The target is the chemotaxis protein CheW from Leptospiraceae: MSSEIDHQYILFSLGDEEYAIPISLVDEIIKIHNLIRIPKAKTYFAGIMDIRGKVVKMVDLAIKLTVPREGEMAYDRAIVVKVSGQSVGIIVDKVANVVLFPPESINPPPPSVKGISGRYITGIGKKDDRFIIIIDVEKILGTEELTELGNNVG

The starting design is a 77-residue minibinder: NNEKYKYSEEFLEQVLEFLQEIVLELIEDEELSEEEVKEIAQELLDIAAELFISNGKPELYQEFIDFLIEKGLIPPQ

Predicted structure:
């Protein structure tokens, strides 16, 4: 039996486009303060942050997905998600609201959208007259976090 | 002078572990020269100094120094 959470998504923006992730993956939405930068890290690895005494890795999602931005962006908000038992902060440009996307309202992902590989896209939802790119944050953040500080695991 | 403690001890201890893990991955990275690993380790040491000393935990800074000395990345003092 599907729960209401299974159909709820948090909307956010990267550049001029709107994206969504399942609310069931979201631990909290935070304002970014005191980001600790790590030298020689991948460009999308923004650093680490203190969240209630825990070290949380912070990922610049626009850089990770190669989404263009206008000018310099100051980090403002992150969505903390739980992926493979770990909390990761995904930095977004703006956080909007929660919306409902029943499965039948989600169209299959195309091969790519705005340069983003379809393997990272769960589907395309529609809200009012806007199309929302539903991304698979678990695939985006999966095992690659173990290699962010080097070239490989072993 | 309670304003000196910006981060909790719990967080700073986890940062020490995180920095040590970074160093271990750098040592094992086949594409990095020994010189490059030492340069990155020095940058990590600068971060550790800012975090641990500024937050009243010089013992954690010394632990990271000792770790880097053990790994041959900085000379013994």
């Amino acid at each position: 039996m599907s729960s209401e959470i299974d159909h709820q998504y948090i909307l956010f923006s990267l550049g001029d486009e709107e994206y969504a992730i399942p609310i069931s993956l979201v631990d909290e939405i935070i304002k970014i303060h005191n980001l600790i930068r790590i030298p020689k890290a991948k460009t999308y690895f923004a650093g680490i942050m203190d969240i209630r005494g825990k070290v949380v890795k912070m990922v610049d999602l626009a850089i990770k997905l190669t989404v263009p931005r206008e000018g310099e962006m100051a980090y403002d908000r992150a969505i903390v998600v739980k992926v493979s038992g770990q909390s990761v902060g995904i930095i977004v440009d703006k956080v909007a609201n929660v919306v409902l996307f029943p499965p039948e309202s989600i169209n299959p992902p195309p091969p790519s959208v705005k340069g983003i590989s379809g393997r990272y896209i769960t589907g395309i939802g529609k809200k009012d007259d806007r199309f929302i790119i539903i991304i698979d944050v678990e695939k985006i953040l999966g095992t690659e976090e173990l290699t962010e500080l080097g070239n490989n695991v072993g | 002078n309670n304003e000196k403690y910006k981060y909790s001890e719990e967080f700073l201890e986890q940062v020490l572990e995180f920095l040590q893990e970074i160093v271990l991955e750098l040592i094992e990275d086949e594409e990095l020269s020994e010189e490059e690993v030492k340069e990155i380790a020095q940058e990590l040491l600068d971060i550790a100094a800012e975090l641990f000393i500024s937050n009243g935990k010089p013992e954690l800074y010394q632990e990271f120094i000792d770790f880097l000395i053990e790994k041959g990345l900085i000379p013994p003092q």

The site combines the target's loop from N34 to A41, nearby F45, strand residues between I48 and K57, and the tail from T147 onward. The binder's first helix lays F11, Q14 and F18 against the strands, Y7 sits by target I36 and D50, and the second helix covers target P39. All structures and effects on binding here come from computation, not measurement. Each step edits the best design so far and is compared with it.

What happens when the binder changes E to H at position 31, L to I at 44 and L to W at 51?

Result: Binding is predicted to weaken greatly. In the second helix, I44 loses leucine's contact with target P39, perhaps because it branches nearer the backbone. W51 still meets target I36, and loop position 31 makes no lasting contact either way.

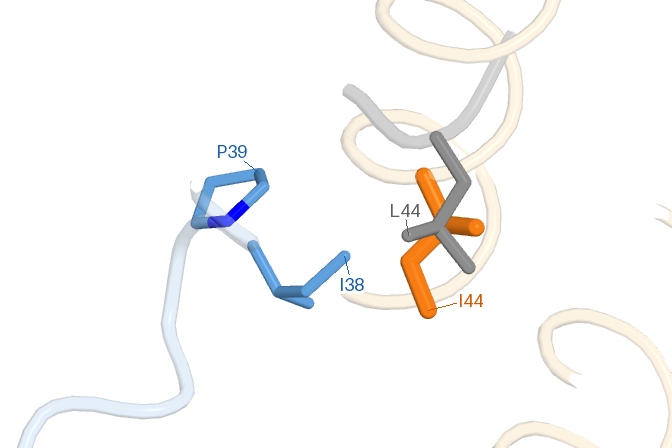
L to I at position 44 near target I38 and P39, with the old side chain gray, the new one orange and the target's residues blue. Here and below, any dashes link polar atoms that lie close in one sampled model; the description keeps to bonds found in a majority of the models.

What about K to R at position 6, E to D at 28 and L to I at 51?

Result: These edits are predicted to weaken binding. R6 drops lysine's hydrogen bond to target N34, I51 keeps touching target I36, and position 28 stays off the interface. The lost bond is one possible cause.

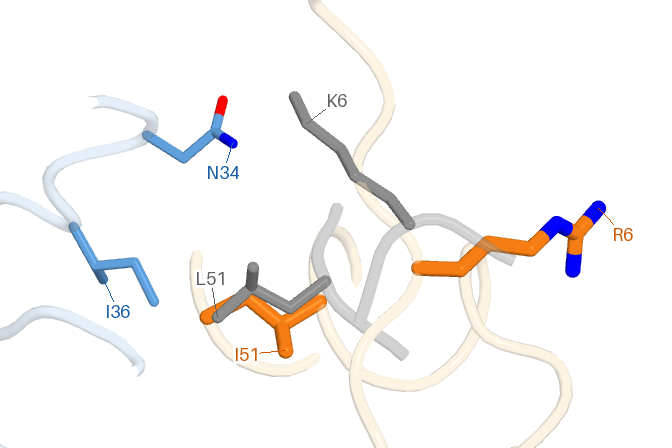
L to I at position 51 and K to R at 6, with target N34 and I36.

How do V to T at position 15, F to L at 18 and I to L at 22 fare?

Result: Predicted binding is about unchanged. Along the first helix, L18 keeps target I48 and K57 but leaves I38 and F45. L22 trades target I38 and L149 for F45, while T15 settles against I48, so the neighbors may compensate for the smaller side chain. The edits are not kept.

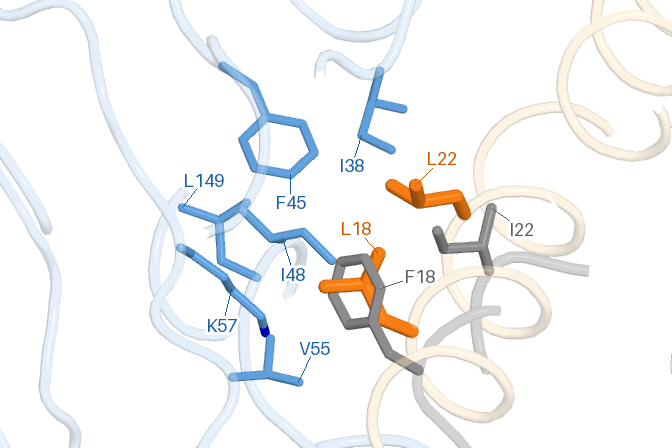
F to L at position 18 and I to L at 22, near target I38, F45, I48 and K57.

What follows from F to I at position 11, E to V at 25 and E to Y at 31?

Result: A large weakening of binding is predicted. The binder no longer has a reliable placement. F11 had nestled among target I36, M49, D50 and G53 to V55, while both glutamates were peripheral, making the missing ring the likeliest cause.

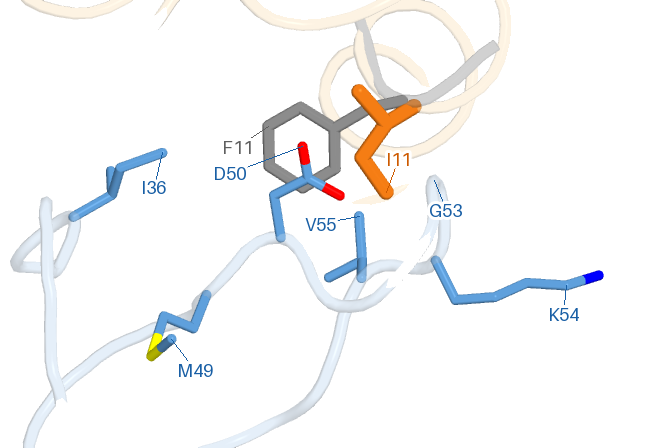
F to I at position 11, overlaid on the earlier design's pose, near target I36, M49 and V55.

What about F to H at position 11 with E to W at 31?

Result: This pair is predicted to weaken binding sharply. Again the model cannot place the binder confidently. Histidine's smaller, polar ring may suit the site around target I36 and V55 poorly, though position 31 changes too.

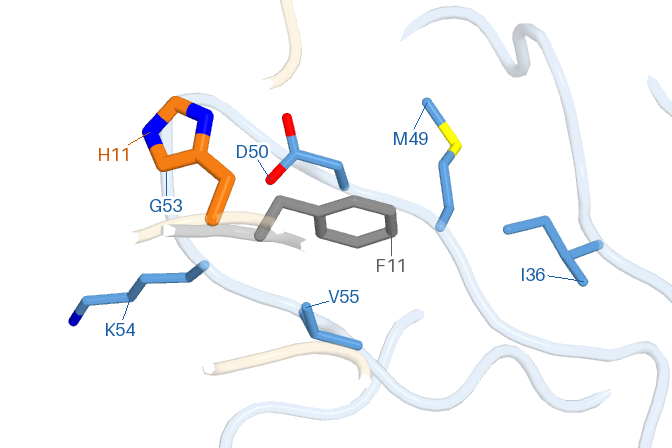
F to H at position 11, near target I36, M49 and V55.

What does I to V at position 47 do?

Result: It is predicted to strengthen binding, and is carried forward. Valine still rests on target P39. Binder E43 gains contact with target K40, while binder I22 leaves target I38. One less carbon may let the second helix sit more comfortably against the loop.

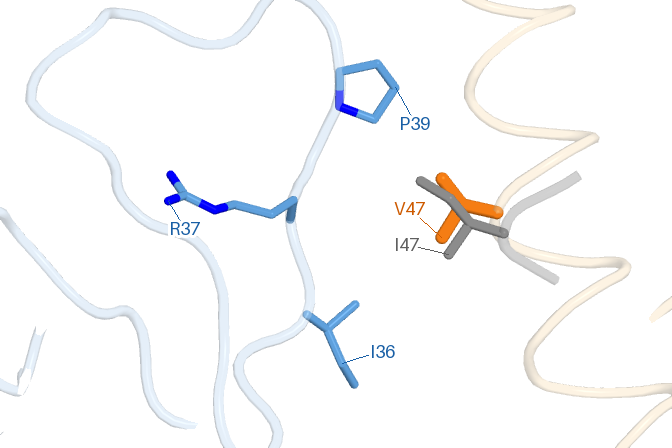
I to V at position 47, with target I36, R37 and P39.

How do S to Y at position 8, E to T at 31 and L to I at 51 fare?

Result: Predicted binding weakens greatly. Positions 8 and 31 lose glancing contacts with target G53 and N152, I51 stays on target I36, and binder F11 gains a backbone hydrogen bond to target G53. These small changes do not explain the drop.

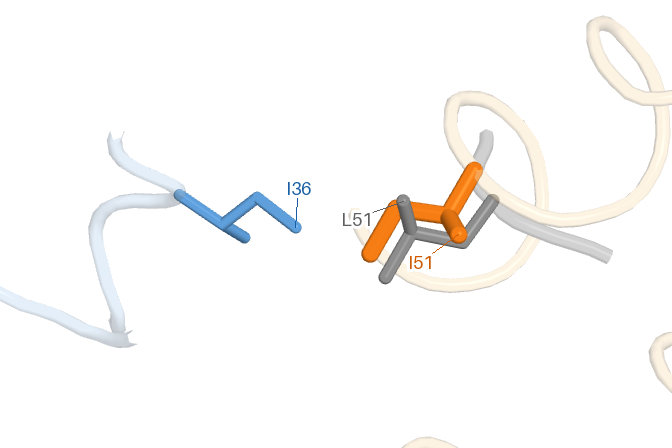
L to I at position 51, beside target I36.

What if Y goes to F at position 7 and V returns to I at 47?

Result: Binding is predicted to weaken substantially. F7 keeps target I36 and D50 and adds N34, and I47 still meets target P39. Undoing the valine probably contributes, and losing tyrosine's hydroxyl near polar residues may too.

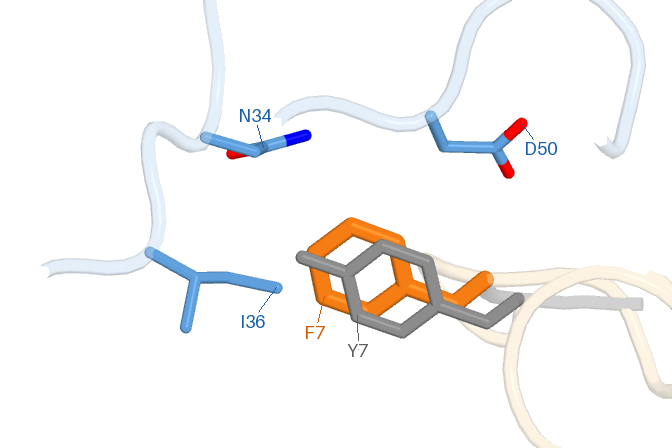
Y to F at position 7, with target N34, I36 and D50.

What comes of Y to W at position 7 and L to N at 44?

Result: The pair is predicted to weaken binding. W7 retains target I36 and D50, and N44 adds a hydrogen bond to the target's P39 backbone. However, the binder shifts, gaining contacts with target I38 and I48 while E10, F11 and Q14 lose some at target G53 and K54. Either edit could be responsible.

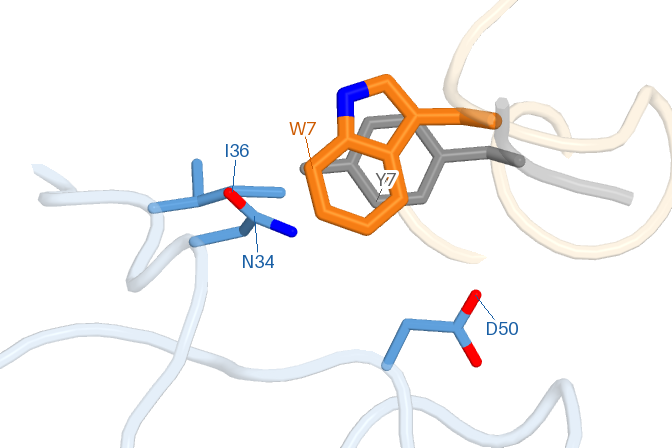
Y to W at position 7, with target N34, I36 and D50.

What does Y to E at position 7 do alone?

Result: It is predicted to weaken binding severely. A ring lying against target I36 and D50 gives way to a negative charge beside D50, which probably repels it. Binder F18 also loses contact with target K57.

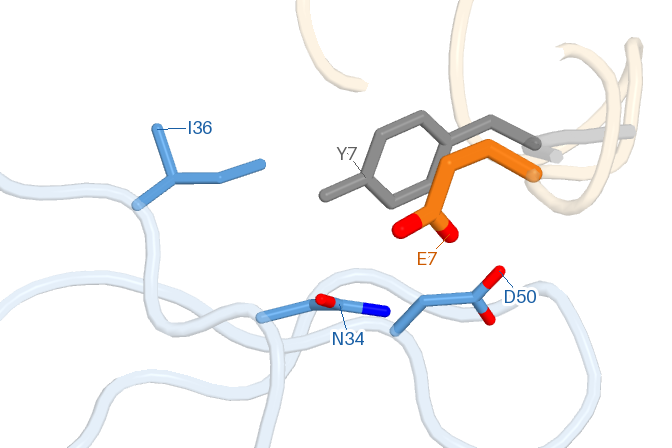
Y to E at position 7, with target N34, I36 and D50.

How about F to E at position 18 with L to F at 32?

Result: The model predicts much weaker binding. E18 forms a salt bridge with target K57 and touches V55, but abandons I38, F45 and I48 as the binder shifts. F32 only grazes target A41. A charge pair seems a poor substitute for covering this hydrophobic patch.

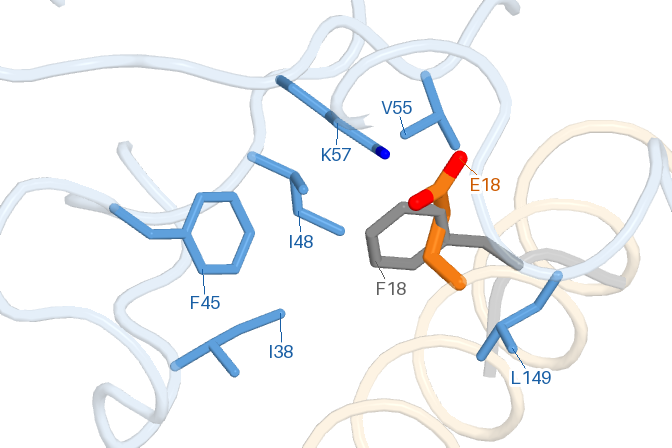
F to E at position 18, near target I38, F45, I48 and K57.

What follows from Q to E at position 14, I to V at 22 and I to R at 65?

Result: Predicted binding holds about level. E14 exchanges a hydrogen bond to the target's G53 backbone for a salt bridge with K54, keeping its bond to V55, possibly an even trade. V22 still touches target L149, and position 65 stays off the interface. These edits are set aside.

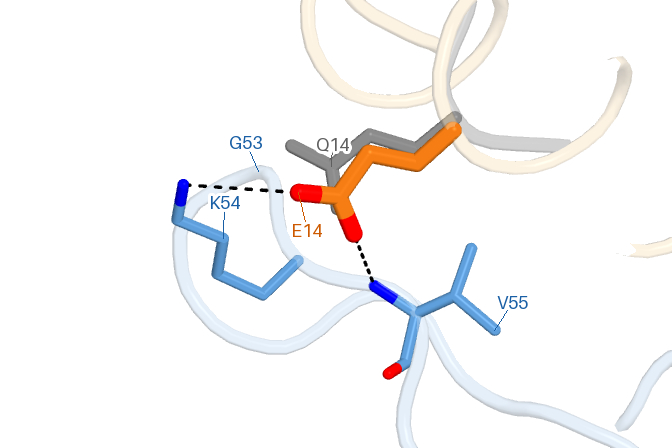
Q to E at position 14, with target G53, K54 and V55.

What does I to T at position 40 do?

Result: Little change in binding is predicted, and the edit is not kept. Threonine lies against target K40 as isoleucine did. The binder shifts, its E39 pairing with target K40 and its E25 leaving target T147. This position apparently tolerates a small polar side chain.

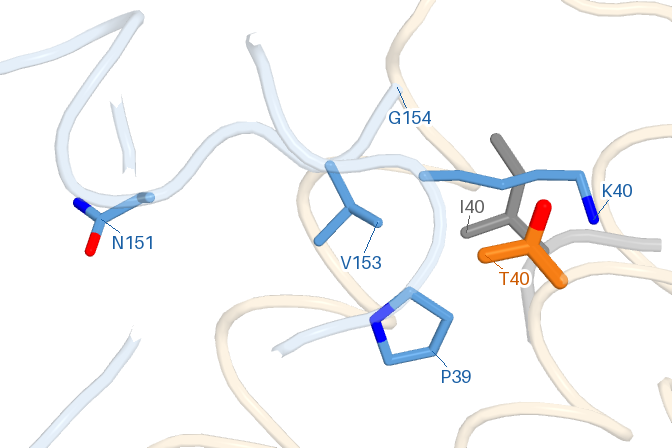
I to T at position 40, near target P39, K40 and N151.

What about F to R at position 11, E to H at 43 and L to F at 44?

Result: Together they are predicted to weaken binding greatly. No dependable binding position emerges. The edits remove the F11 ring, the acid that paired with target K40 and the leucine on target P39, so the cause cannot be singled out.

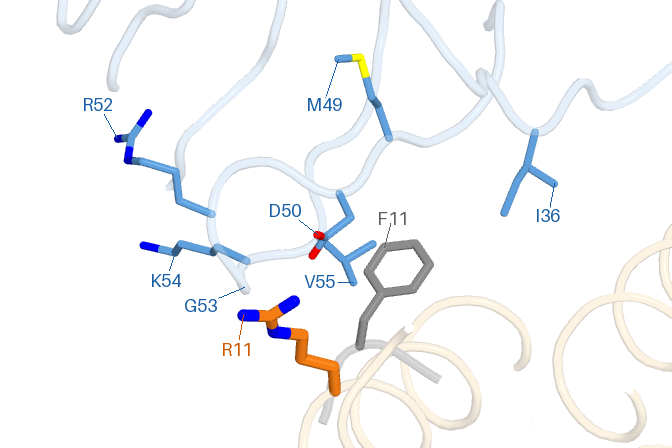
F to R at position 11, near target I36, M49, D50 and V55.

How do L to R at position 44 and N to Q at 55 fare?

Result: Binding is predicted to strengthen, and both edits are carried forward. Where leucine touched only target P39, R44 also reaches I38 and G150 and hydrogen bonds to the backbones of P39, K40 and G150. Arginine's length and multiple donors suit bridging loop and tail. Position 55 makes no lasting contact, so R44 is the likelier contributor, though it is not tested alone.

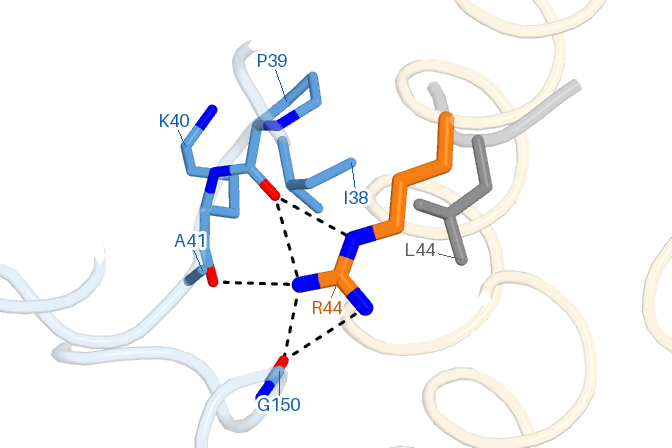
L to R at position 44, near target I38, P39, K40 and G150.

What comes of K to I at position 6, E to N at 25 and I to T at 40?

Result: The set is predicted to strengthen binding, and is carried forward. Glutamate merely touched target T147, whereas N25 hydrogen bonds to its backbone and uses its own backbone to bond with target N151. Binder L26 and D29 also engage N151. I6 gives up a faint contact with target N34, and T40 stays on target K40. A better hold on the tail may explain the gain.

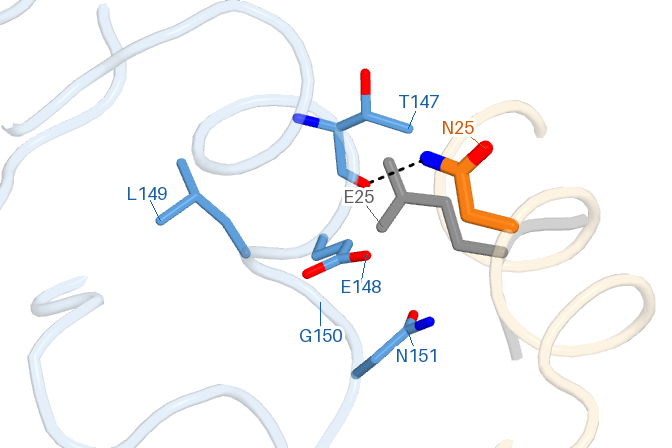
E to N at position 25, near target T147, G150 and N151.

What does F to W at position 18 do?

Result: Predicted binding weakens sharply. W18 touches the same target residues, I38, F45, I48 and K57, but binder N25 and D29 lose their hydrogen bonds to the target's tail. The larger ring may disturb the fit farther along the helix.

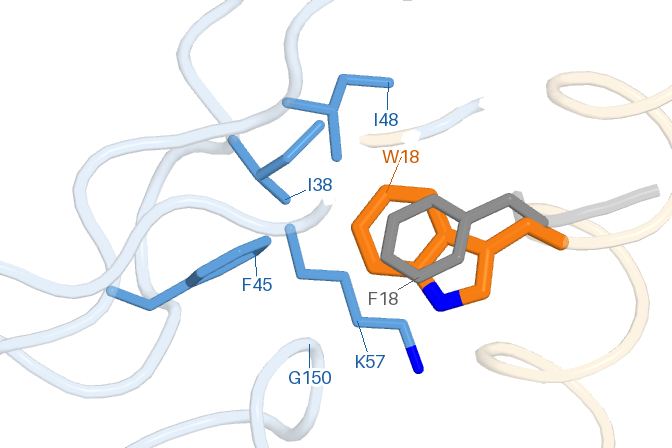
F to W at position 18, near target I38, F45, I48 and K57.

The best design overall is predicted to bind far more strongly than the start, with a confidently modelled interface. It carries K to I at position 6, E to N at 25, I to T at 40, L to R at 44, I to V at 47 and N to Q at 55: NNEKYIYSEEFLEQVLEFLQEIVLNLIEDEELSEEEVKETAQERLDVAAELFISQGKPELYQEFIDFLIEKGLIPPQ

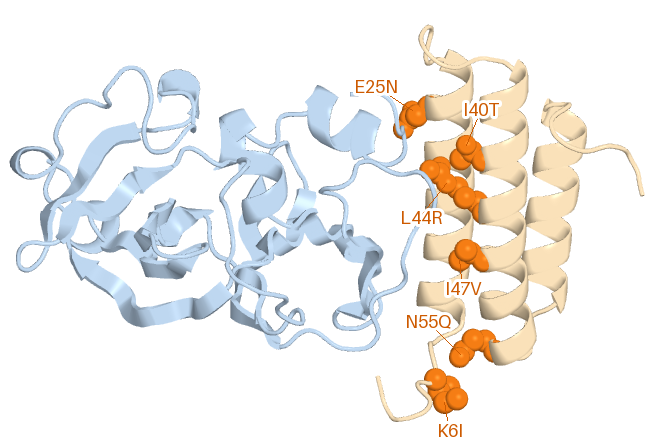
The final complex, with the target pale blue, the binder pale orange and side chains that differ from the start as orange spheres.

Against this target, the predictions favor three aromatic anchors on the binder: Y7 by target I36 and D50, F11 between target I36 and V55, and F18 over target I38, F45 and I48. Every variant replacing F11 loses its placement, though each carries other edits. Position 18 tolerates leucine when its neighbors change too.

Around these anchors, the predictions favor a small hydrophobic V47 on target P39, and polar side chains that reach the target's backbone: Q14 at G53 and V55, R44 between loop and tail, and N25 at T147. They argue against an acid at position 7 and a charge or larger ring at 18. Variants changing E31 or L51 also fare worse, but those edits are never isolated.